Student: A tryptophan sits on a strand at this site of bacterial small ribosomal subunit protein bS6. How does our 69-residue minibinder meet it?

The target is: MIKQYETVFIATPVLSDIQMKEAVAKYTKLITDNGGEIVYEEDWGLKQLAYPIQHKTSGFYYLIEFKADPQFVGTLETQYHRDERILRYITVSLDKNAVAYAEHRRQTRAAKAAAAAAPQVEEAPKAEAEEADNE

The starting binder is: SDLEIVEAFFKALEKSAEAMRKSGASYPEIKEHLTIQLLHLAAKYGDDPEIDRRIKRKLVELMEYFANQ

Structure prediction before any mutation:
């Protein structure tokens, strides 16, 4: 049975950009090689840690959302645990969250579109500048 | 105890995330905050399997709650 997951890992800050891409590629390939499907990826960048992990004060955060058989999660986390480049990780199921998030985004976009149609007096100065040039 | 510290952290996280929402933060911003804070908590206390389970459950719970706000 295929489920949707979110996994986030923190990679050591000593990686070069190329080494970080290689680390990400290892895990996206691990997912696809095991019958999984990448749904979404997001590079959260270098961030300071709230407290040191393995004597590091920062780390590269990366998000992967994927679909896979639940048995794969153990494989993924075993590989994280054995990978000296990975400081920490967390993996959770998103089945209910993925559906609720997608619906919420559609409603939020509709609300923002409706709000944008309301008068926005603060935006008028740009239009006036454009109008003056065209006259 | 570690469990008491973790549960107090959950309550503080809930309050900070709600404050973010009331200040206009988007769901992606709140989700990133929740995930980062609970990753840090797991780094400190997550070797205990019961605490690890509670952290994962809390993350899912809060993501679902804030996605529906």
């Amino acid at each position: 049975m295929i489920k949707q997951y979110e996994t986030v890992f923190i990679a050591t800050p000593v990686l070069s950009d190329i080494q970080m891409k290689e680390a990400v590629a290892k895990y996206t390939k691990l997912i696809t090689d095991n019958g999984g499907e990448i749904v979404y990826e997001e590079d959260w960048g270098l961030k300071q840690l709230a407290y040191p992990i393995q004597h590091k004060t920062s780390g590269f955060y990366y998000l992967i959302e994927f679909k896979a058989d639940p048995q794969f999660v153990g494989t993924l986390e075993t590989q994280y645990h054995r990978d000296e480049r990975i400081l920490r990780y967390i993996t959770v199921s998103l089945d209910k969250n993925a559906v609720a998030y997608a619906e919420h985004r559609r409603q939020t976009r509709a609300a923002k579109a409706a709000a944008a149609a309301a008068p926005q007096v603060e935006e008028a100065p740009k239009a006036e500048a454009e109008e003056a040039d065209n006259e | 105890s570690d469990l008491e510290i973790v549960e107090a952290f959950f309550k503080a996280l809930e309050k900070s995330a709600e404050a973010m929402r009331k200040s206009g933060a988007s769901y992606p911003e709140i989700k990133e905050h929740l995930t980062i804070q609970l990753l840090h908590l797991a780094a400190k206390y997550g070797d205990d399997p019961e605490i690890d389970r509670r952290i994962k459950r809390k993350l899912v719970e809060l993501m679902e709650y804030f996605a529906n706000q």

Tutor: Binder helix 2 crosses that tryptophan, W44, and the target's nonpolar V8, I10 and I90, while helix 3 covers target V92. Every structure and binding outcome here is computed, not measured. Each candidate makes swaps in the parent, the best binder so far, and only improvements carry forward.

Student: What do E32D and I36V do in helix 2?

Tutor: Predicted binding is weaker. E32 forms a salt bridge with target K47, and both original residues touch target W44. Shorter side chains may not reach, though the candidate's placement is uncertain.

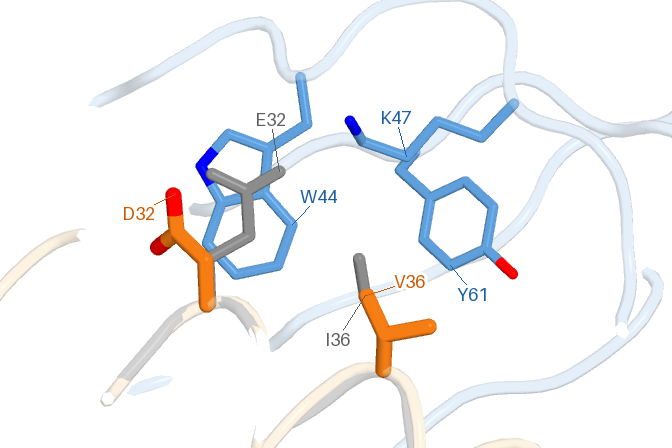
E32D and I36V overlaid on the parent's pose, with old side chains gray, new ones orange, and target W44, K47 and Y61 blue. These views use one predicted model apiece and draw its polar contacts as dashes; some don't hold up in repeat predictions, and the text doesn't count them.

Student: And E32L, with L59I in helix 3?

Tutor: Predicted affinity falls. Leucine cannot keep the salt bridge, and isoleucine may fit differently against target V92. No reliable pose shows which matters.

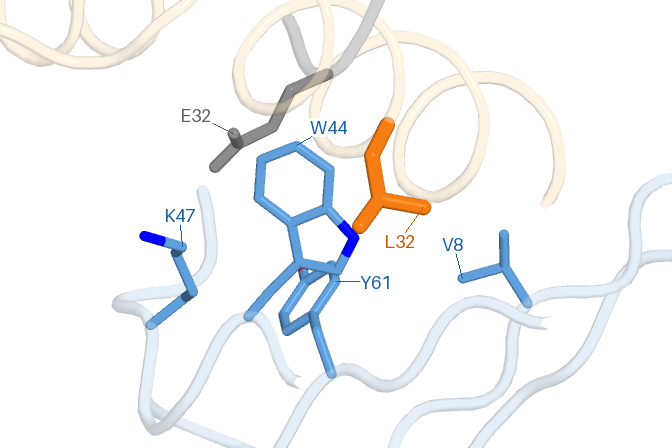
E32L near target W44 and K47.

Student: What about E32W and T35K?

Tutor: The modelled interface deteriorates sharply, leaving no trustworthy pose. T35 nestles against target V8 and W44, probably a poor home for lysine's charge, and E32's salt bridge goes too.

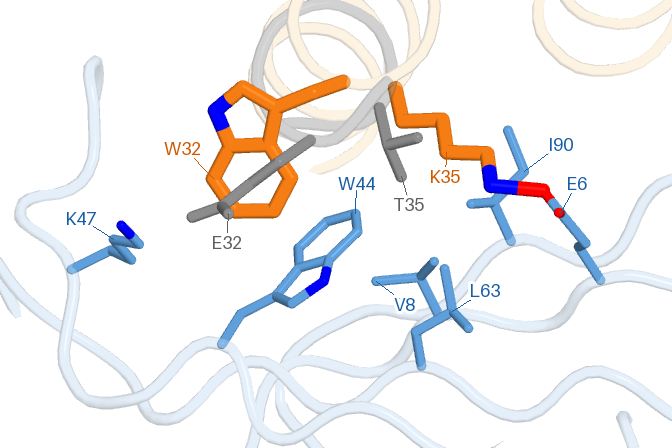
T35K and E32W near target V8, W44 and K47.

Student: I36N with K56Q?

Tutor: Predicted binding is much weaker. I36 touches target W44 and Y61, while helix 3's K56 lies along target I90 and V92. The new contacts are uncertain, but amides plausibly cover these greasy surfaces poorly.

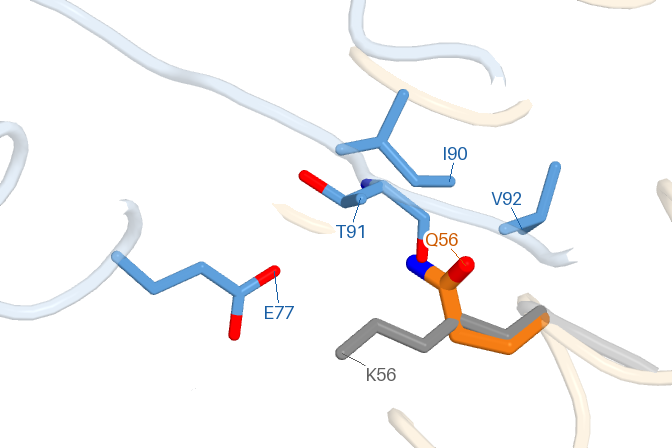
K56Q overlaid on the parent's pose, near target I90 and V92.

Student: How do K31R and L39I fare in helix 2?

Tutor: Predicted affinity holds roughly level, so the parent stays. Arginine trades salt bridges with target E6 and E65 for one with target E42. Isoleucine loses target Y61 but keeps leucine's other neighbours, suggesting similar chemistry suffices.

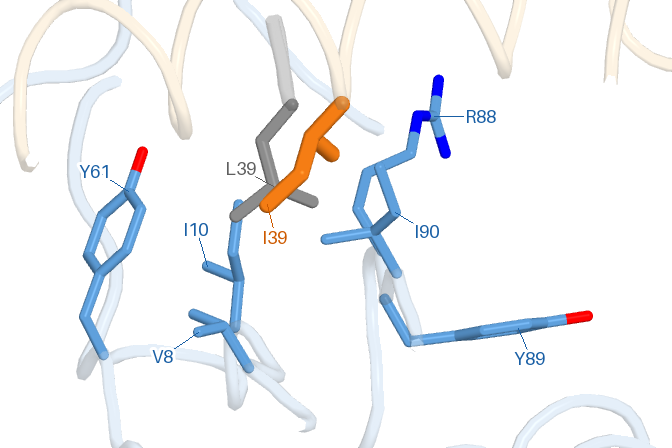
L39I among target V8, I10, Y61 and I90.

Student: E32W with A43Y?

Tutor: The modelled interface deteriorates, and the pose is unresolved. Tryptophan removes the acid facing target K47, while tyrosine may crowd the space A43 occupies against target Y51 and R88.

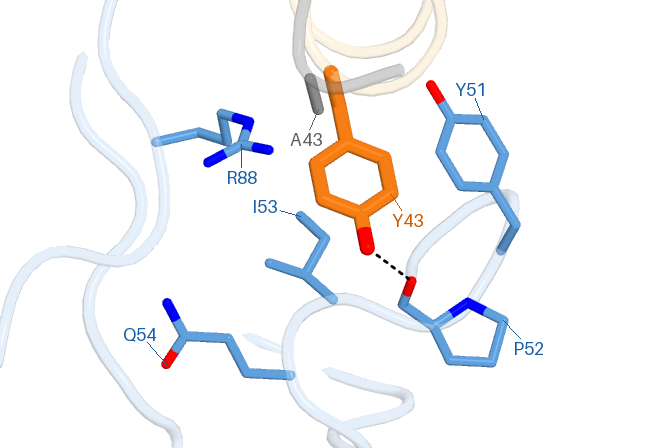
A43Y near target Y51 and R88.

Student: What of P28E, L34I and H40F, all in helix 2?

Tutor: Predicted binding is about the same, so the parent stands. In a shifted pose, E28 gains salt bridges to target R105 and R109, while position 34 stays uninvolved. F40 retains target L49 and A50 but loses histidine's hydrogen bonds to target Y51 and Y61. Gains and losses may cancel.

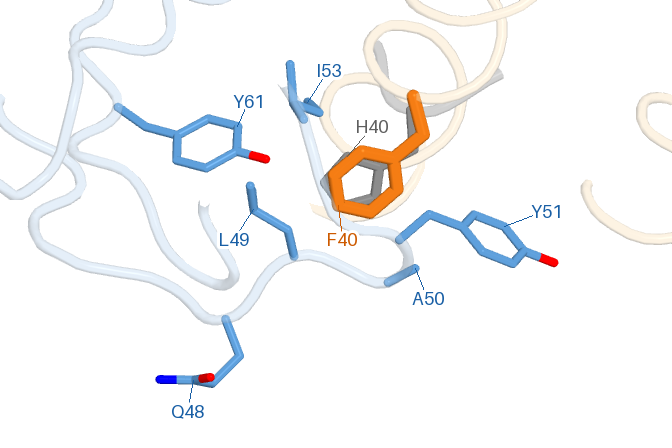
H40F near target L49, A50, Y51 and Y61.

Student: How about Y27E, A43V and K56A?

Tutor: Predicted affinity falls. Y27 rests on target Y101, and K56 on target I90 and V92, so their replacements probably cover less surface. Valine may also crowd target Y51, but the pose is too uncertain to tell.

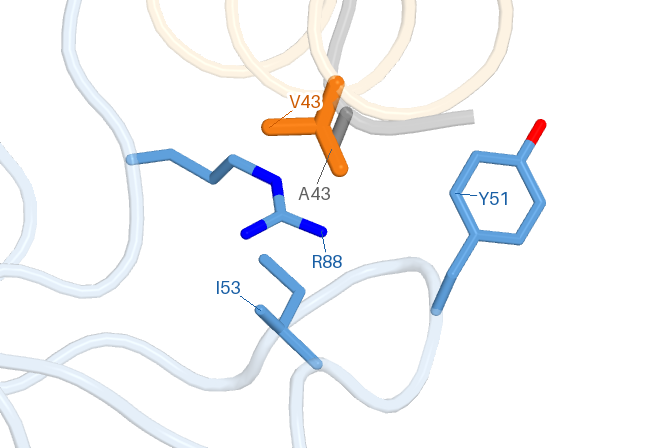
A43V near target Y51, I53 and R88.

Student: And H33Y, H40F and M63Q?

Tutor: Predicted affinity rises greatly, making this the parent. The binder shifts, and F40 gives up histidine's hydrogen bonds while spanning target I10, L49, A50 and Y51. Position 33, previously unengaged, hydrogen-bonds to the backbone of target A129. In helix 3, Q63 hydrogen-bonds to target E6, whereas methionine touches target L94. No swap earns the credit alone.

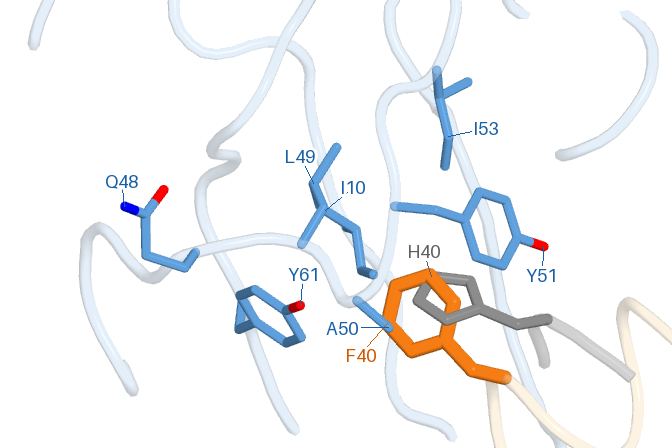
H40F near target I10, L49, A50 and Y51.

Student: From that parent, what do P28R, Y33M and L39Y do?

Tutor: The modelled interface deteriorates badly, with no dependable placement. P28 touches target R109, which could repel an arginine. Tyrosine may overfill L39's space between target I10 and I90, and methionine lacks Y33's hydroxyl.

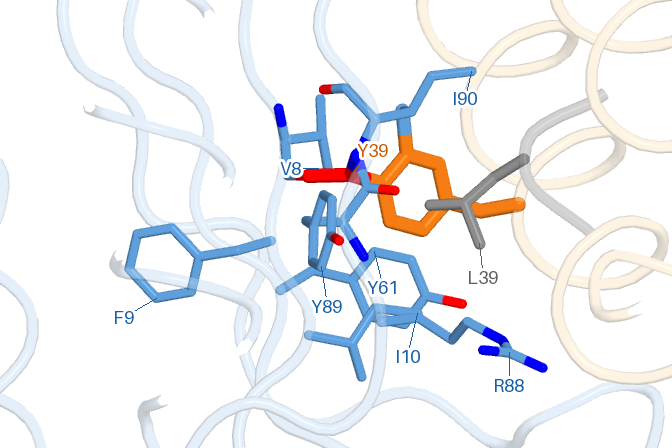
L39Y among target I10, R88, Y89 and I90.

Student: S16Q in helix 1, together with F40E?

Tutor: Predicted binding is far weaker. Position 16 only grazes the target either way. The pose moves, and E40 hydrogen-bonds to target Y61 and the A50 backbone. Those bonds probably cannot repay losing the ring and putting a charge on a nonpolar patch.

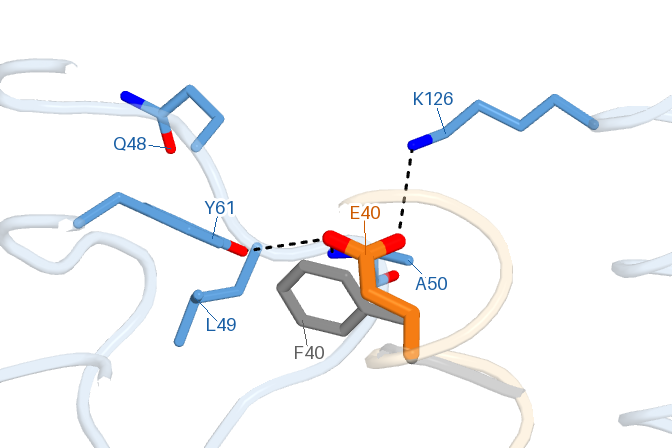
F40E, with the parent overlaid on the new pose, near target L49, A50 and Y61.

Student: What about Y33R, with N68Y at the end of helix 3?

Tutor: Predicted affinity falls steeply. Arginine loses the hydrogen bond to target A129 and finds no lasting partner. N68 rests against target Y101, whereas tyrosine merely brushes target A100. The binder also shifts, and either swap could be responsible.

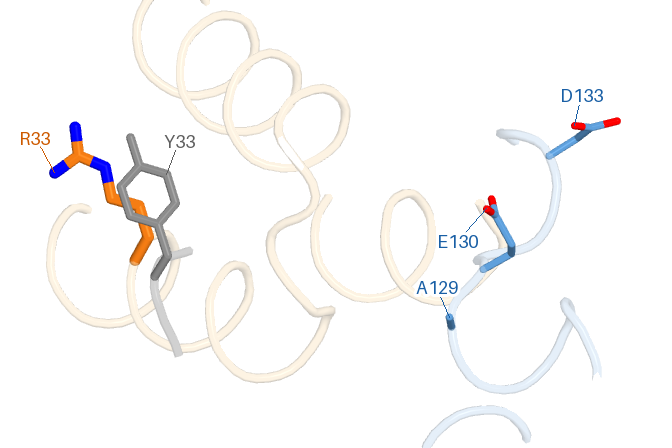
Y33R near target A129, E130 and D133.

Student: And Q37S with V60A?

Tutor: The modelled interface deteriorates greatly. Helix 2's Q37 has only a faint contact with target E130 to lose. Helix 3's V60 sits on target V92, while alanine just skims target S93 in an altered pose. Lost nonpolar contact is a plausible cause, though the swaps are not separated.

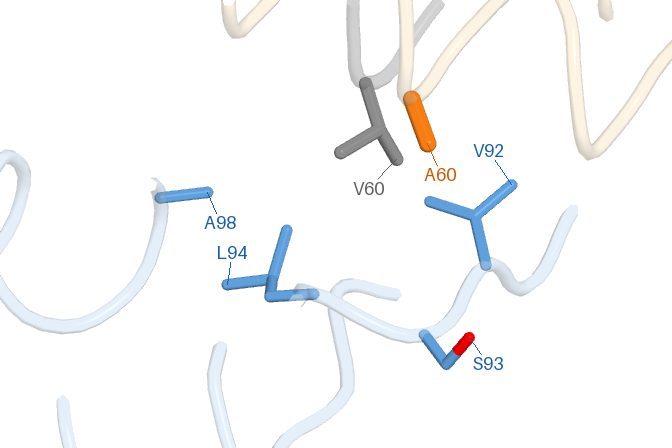
V60A near target V92, S93 and L94.

Student: How do F9N, E32F and Y33W fare?

Tutor: Predicted binding is much weaker, and the new contacts are unknown. In the parent, helix 1's F9 touches target D133 and Y33 bonds to target A129. Both change, and phenylalanine cannot replace E32's charge pairing with target K47.

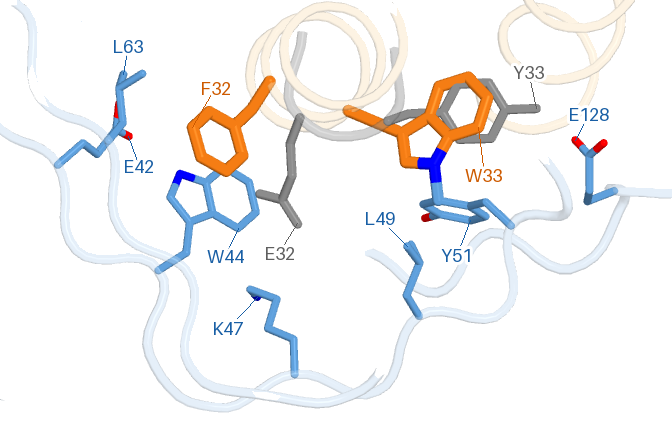
E32F and Y33W near target W44, K47 and E128.

Student: What do S16Q and P28E give together?

Tutor: The modelled interface improves, and this becomes the parent. E28 keeps proline's contact with target R109 and adds a salt bridge to target R105. Position 16 loses its glancing touch on target A129. An acid beside two arginines is an appealing explanation, but neither swap appears alone.

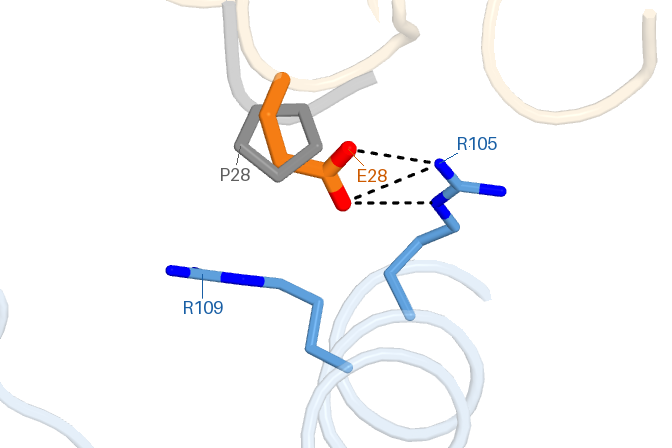
P28E near target R105 and R109.

Student: Y33V with L59W?

Tutor: There is a large fall in predicted affinity. In this parent Y33 has no persistent target contact, and L59 only brushes target I90 and V92. Tryptophan may be too bulky, but with no reliable pose the contacts explain little.

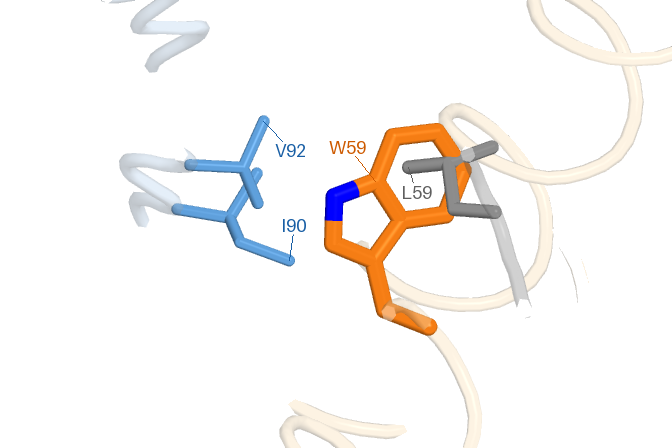
L59W near target I90 and V92.

Student: K11A and K15A in helix 1?

Tutor: Predicted binding is essentially unchanged, so the lysines stay. Neither position engages the target steadily, before or after.

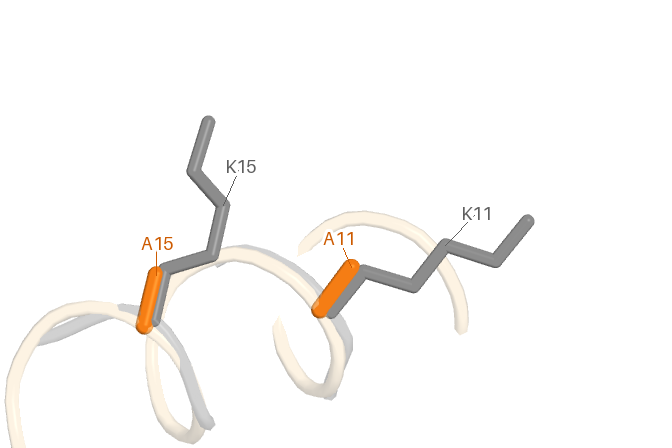
K11A and K15A, with no target residue near enough to draw.

Student: What about A25W in the loop, with Y27E and L59A?

Tutor: The modelled interface deteriorates severely, and placement is doubtful. Y27 now lies against target R105, so an acid might seem suitable, but it sacrifices the ring. Tryptophan adds bulk at an unengaged position, and alanine shortens the side chain beside target I90 and V92. Any of these could contribute.

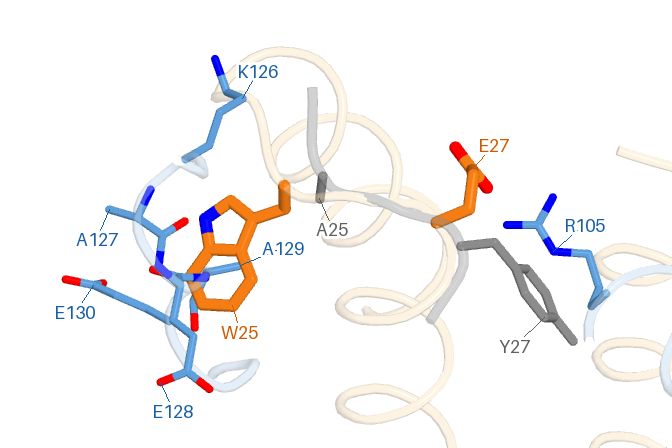
A25W and Y27E overlaid on the parent's pose, near target R105, E128 and A129.

Student: And Y33Q with F40I?

Tutor: Predicted binding is far weaker. F40 touches target I10, L49, A50, Y51, I53 and R88, which branched isoleucine may cover less well than a flat ring. The pose is uncertain, and Y33 could matter despite lacking a steady partner.

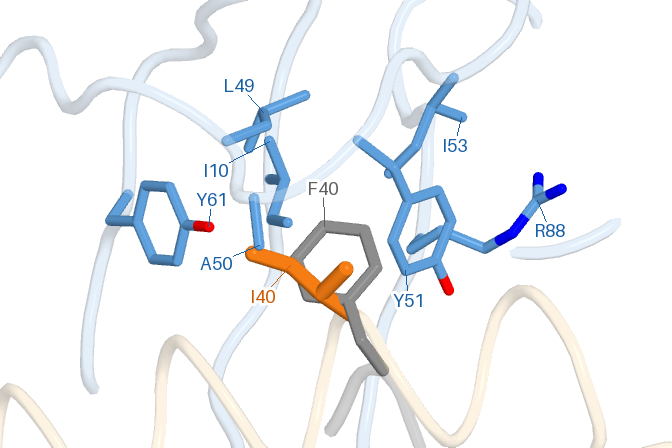
F40I among target I10, L49, Y51 and I53.

Student: Which design is best overall?

Tutor: The one carrying H33Y, H40F and M63Q, plus S16Q and P28E. Its predicted binding is far stronger than the starting binder's, and its interface is confidently modelled.

Its sequence is: SDLEIVEAFFKALEKQAEAMRKSGASYEEIKEYLTIQLLFLAAKYGDDPEIDRRIKRKLVELQEYFANQ

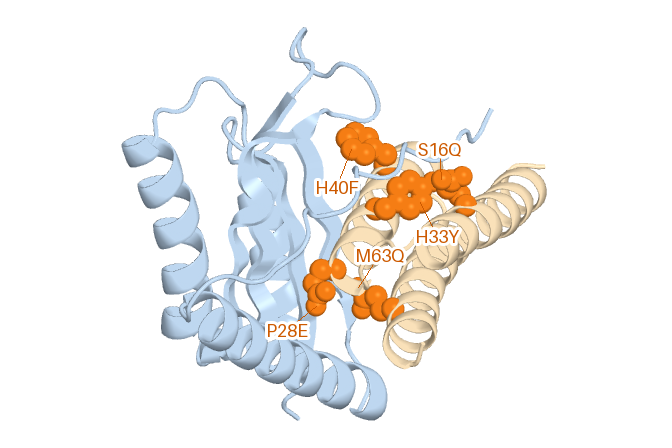
The final complex, with the target pale blue, the binder pale orange, and side chains that differ from the start as orange spheres.

Student: So what does this target want from a binder?

Tutor: The predictions favor a largely nonpolar face on helix 2: T35 against target V8 and W44, I36 on target Y61, leucine or isoleucine at 39 against target I10 and I90, and F40 along the target's L49 to I53 loop. That phenylalanine comes out ahead in company with Y33 and Q63. Complementary charges surround this face, with E28 meeting target R105, K31 meeting target E6, and E32 meeting target K47, while Y27 lays a ring against target R105. On helix 3, K56 and V60 cover target V92, and E64, A67 and N68 gather around target Y101.

Since the swaps come in groups, the cautions are inferences. The predictions favor leaving E32 and Y33 in place, keeping charge out of binder positions 35 and 40, avoiding large rings at 39, 43 and 59, and not trimming 36, 56 or 60.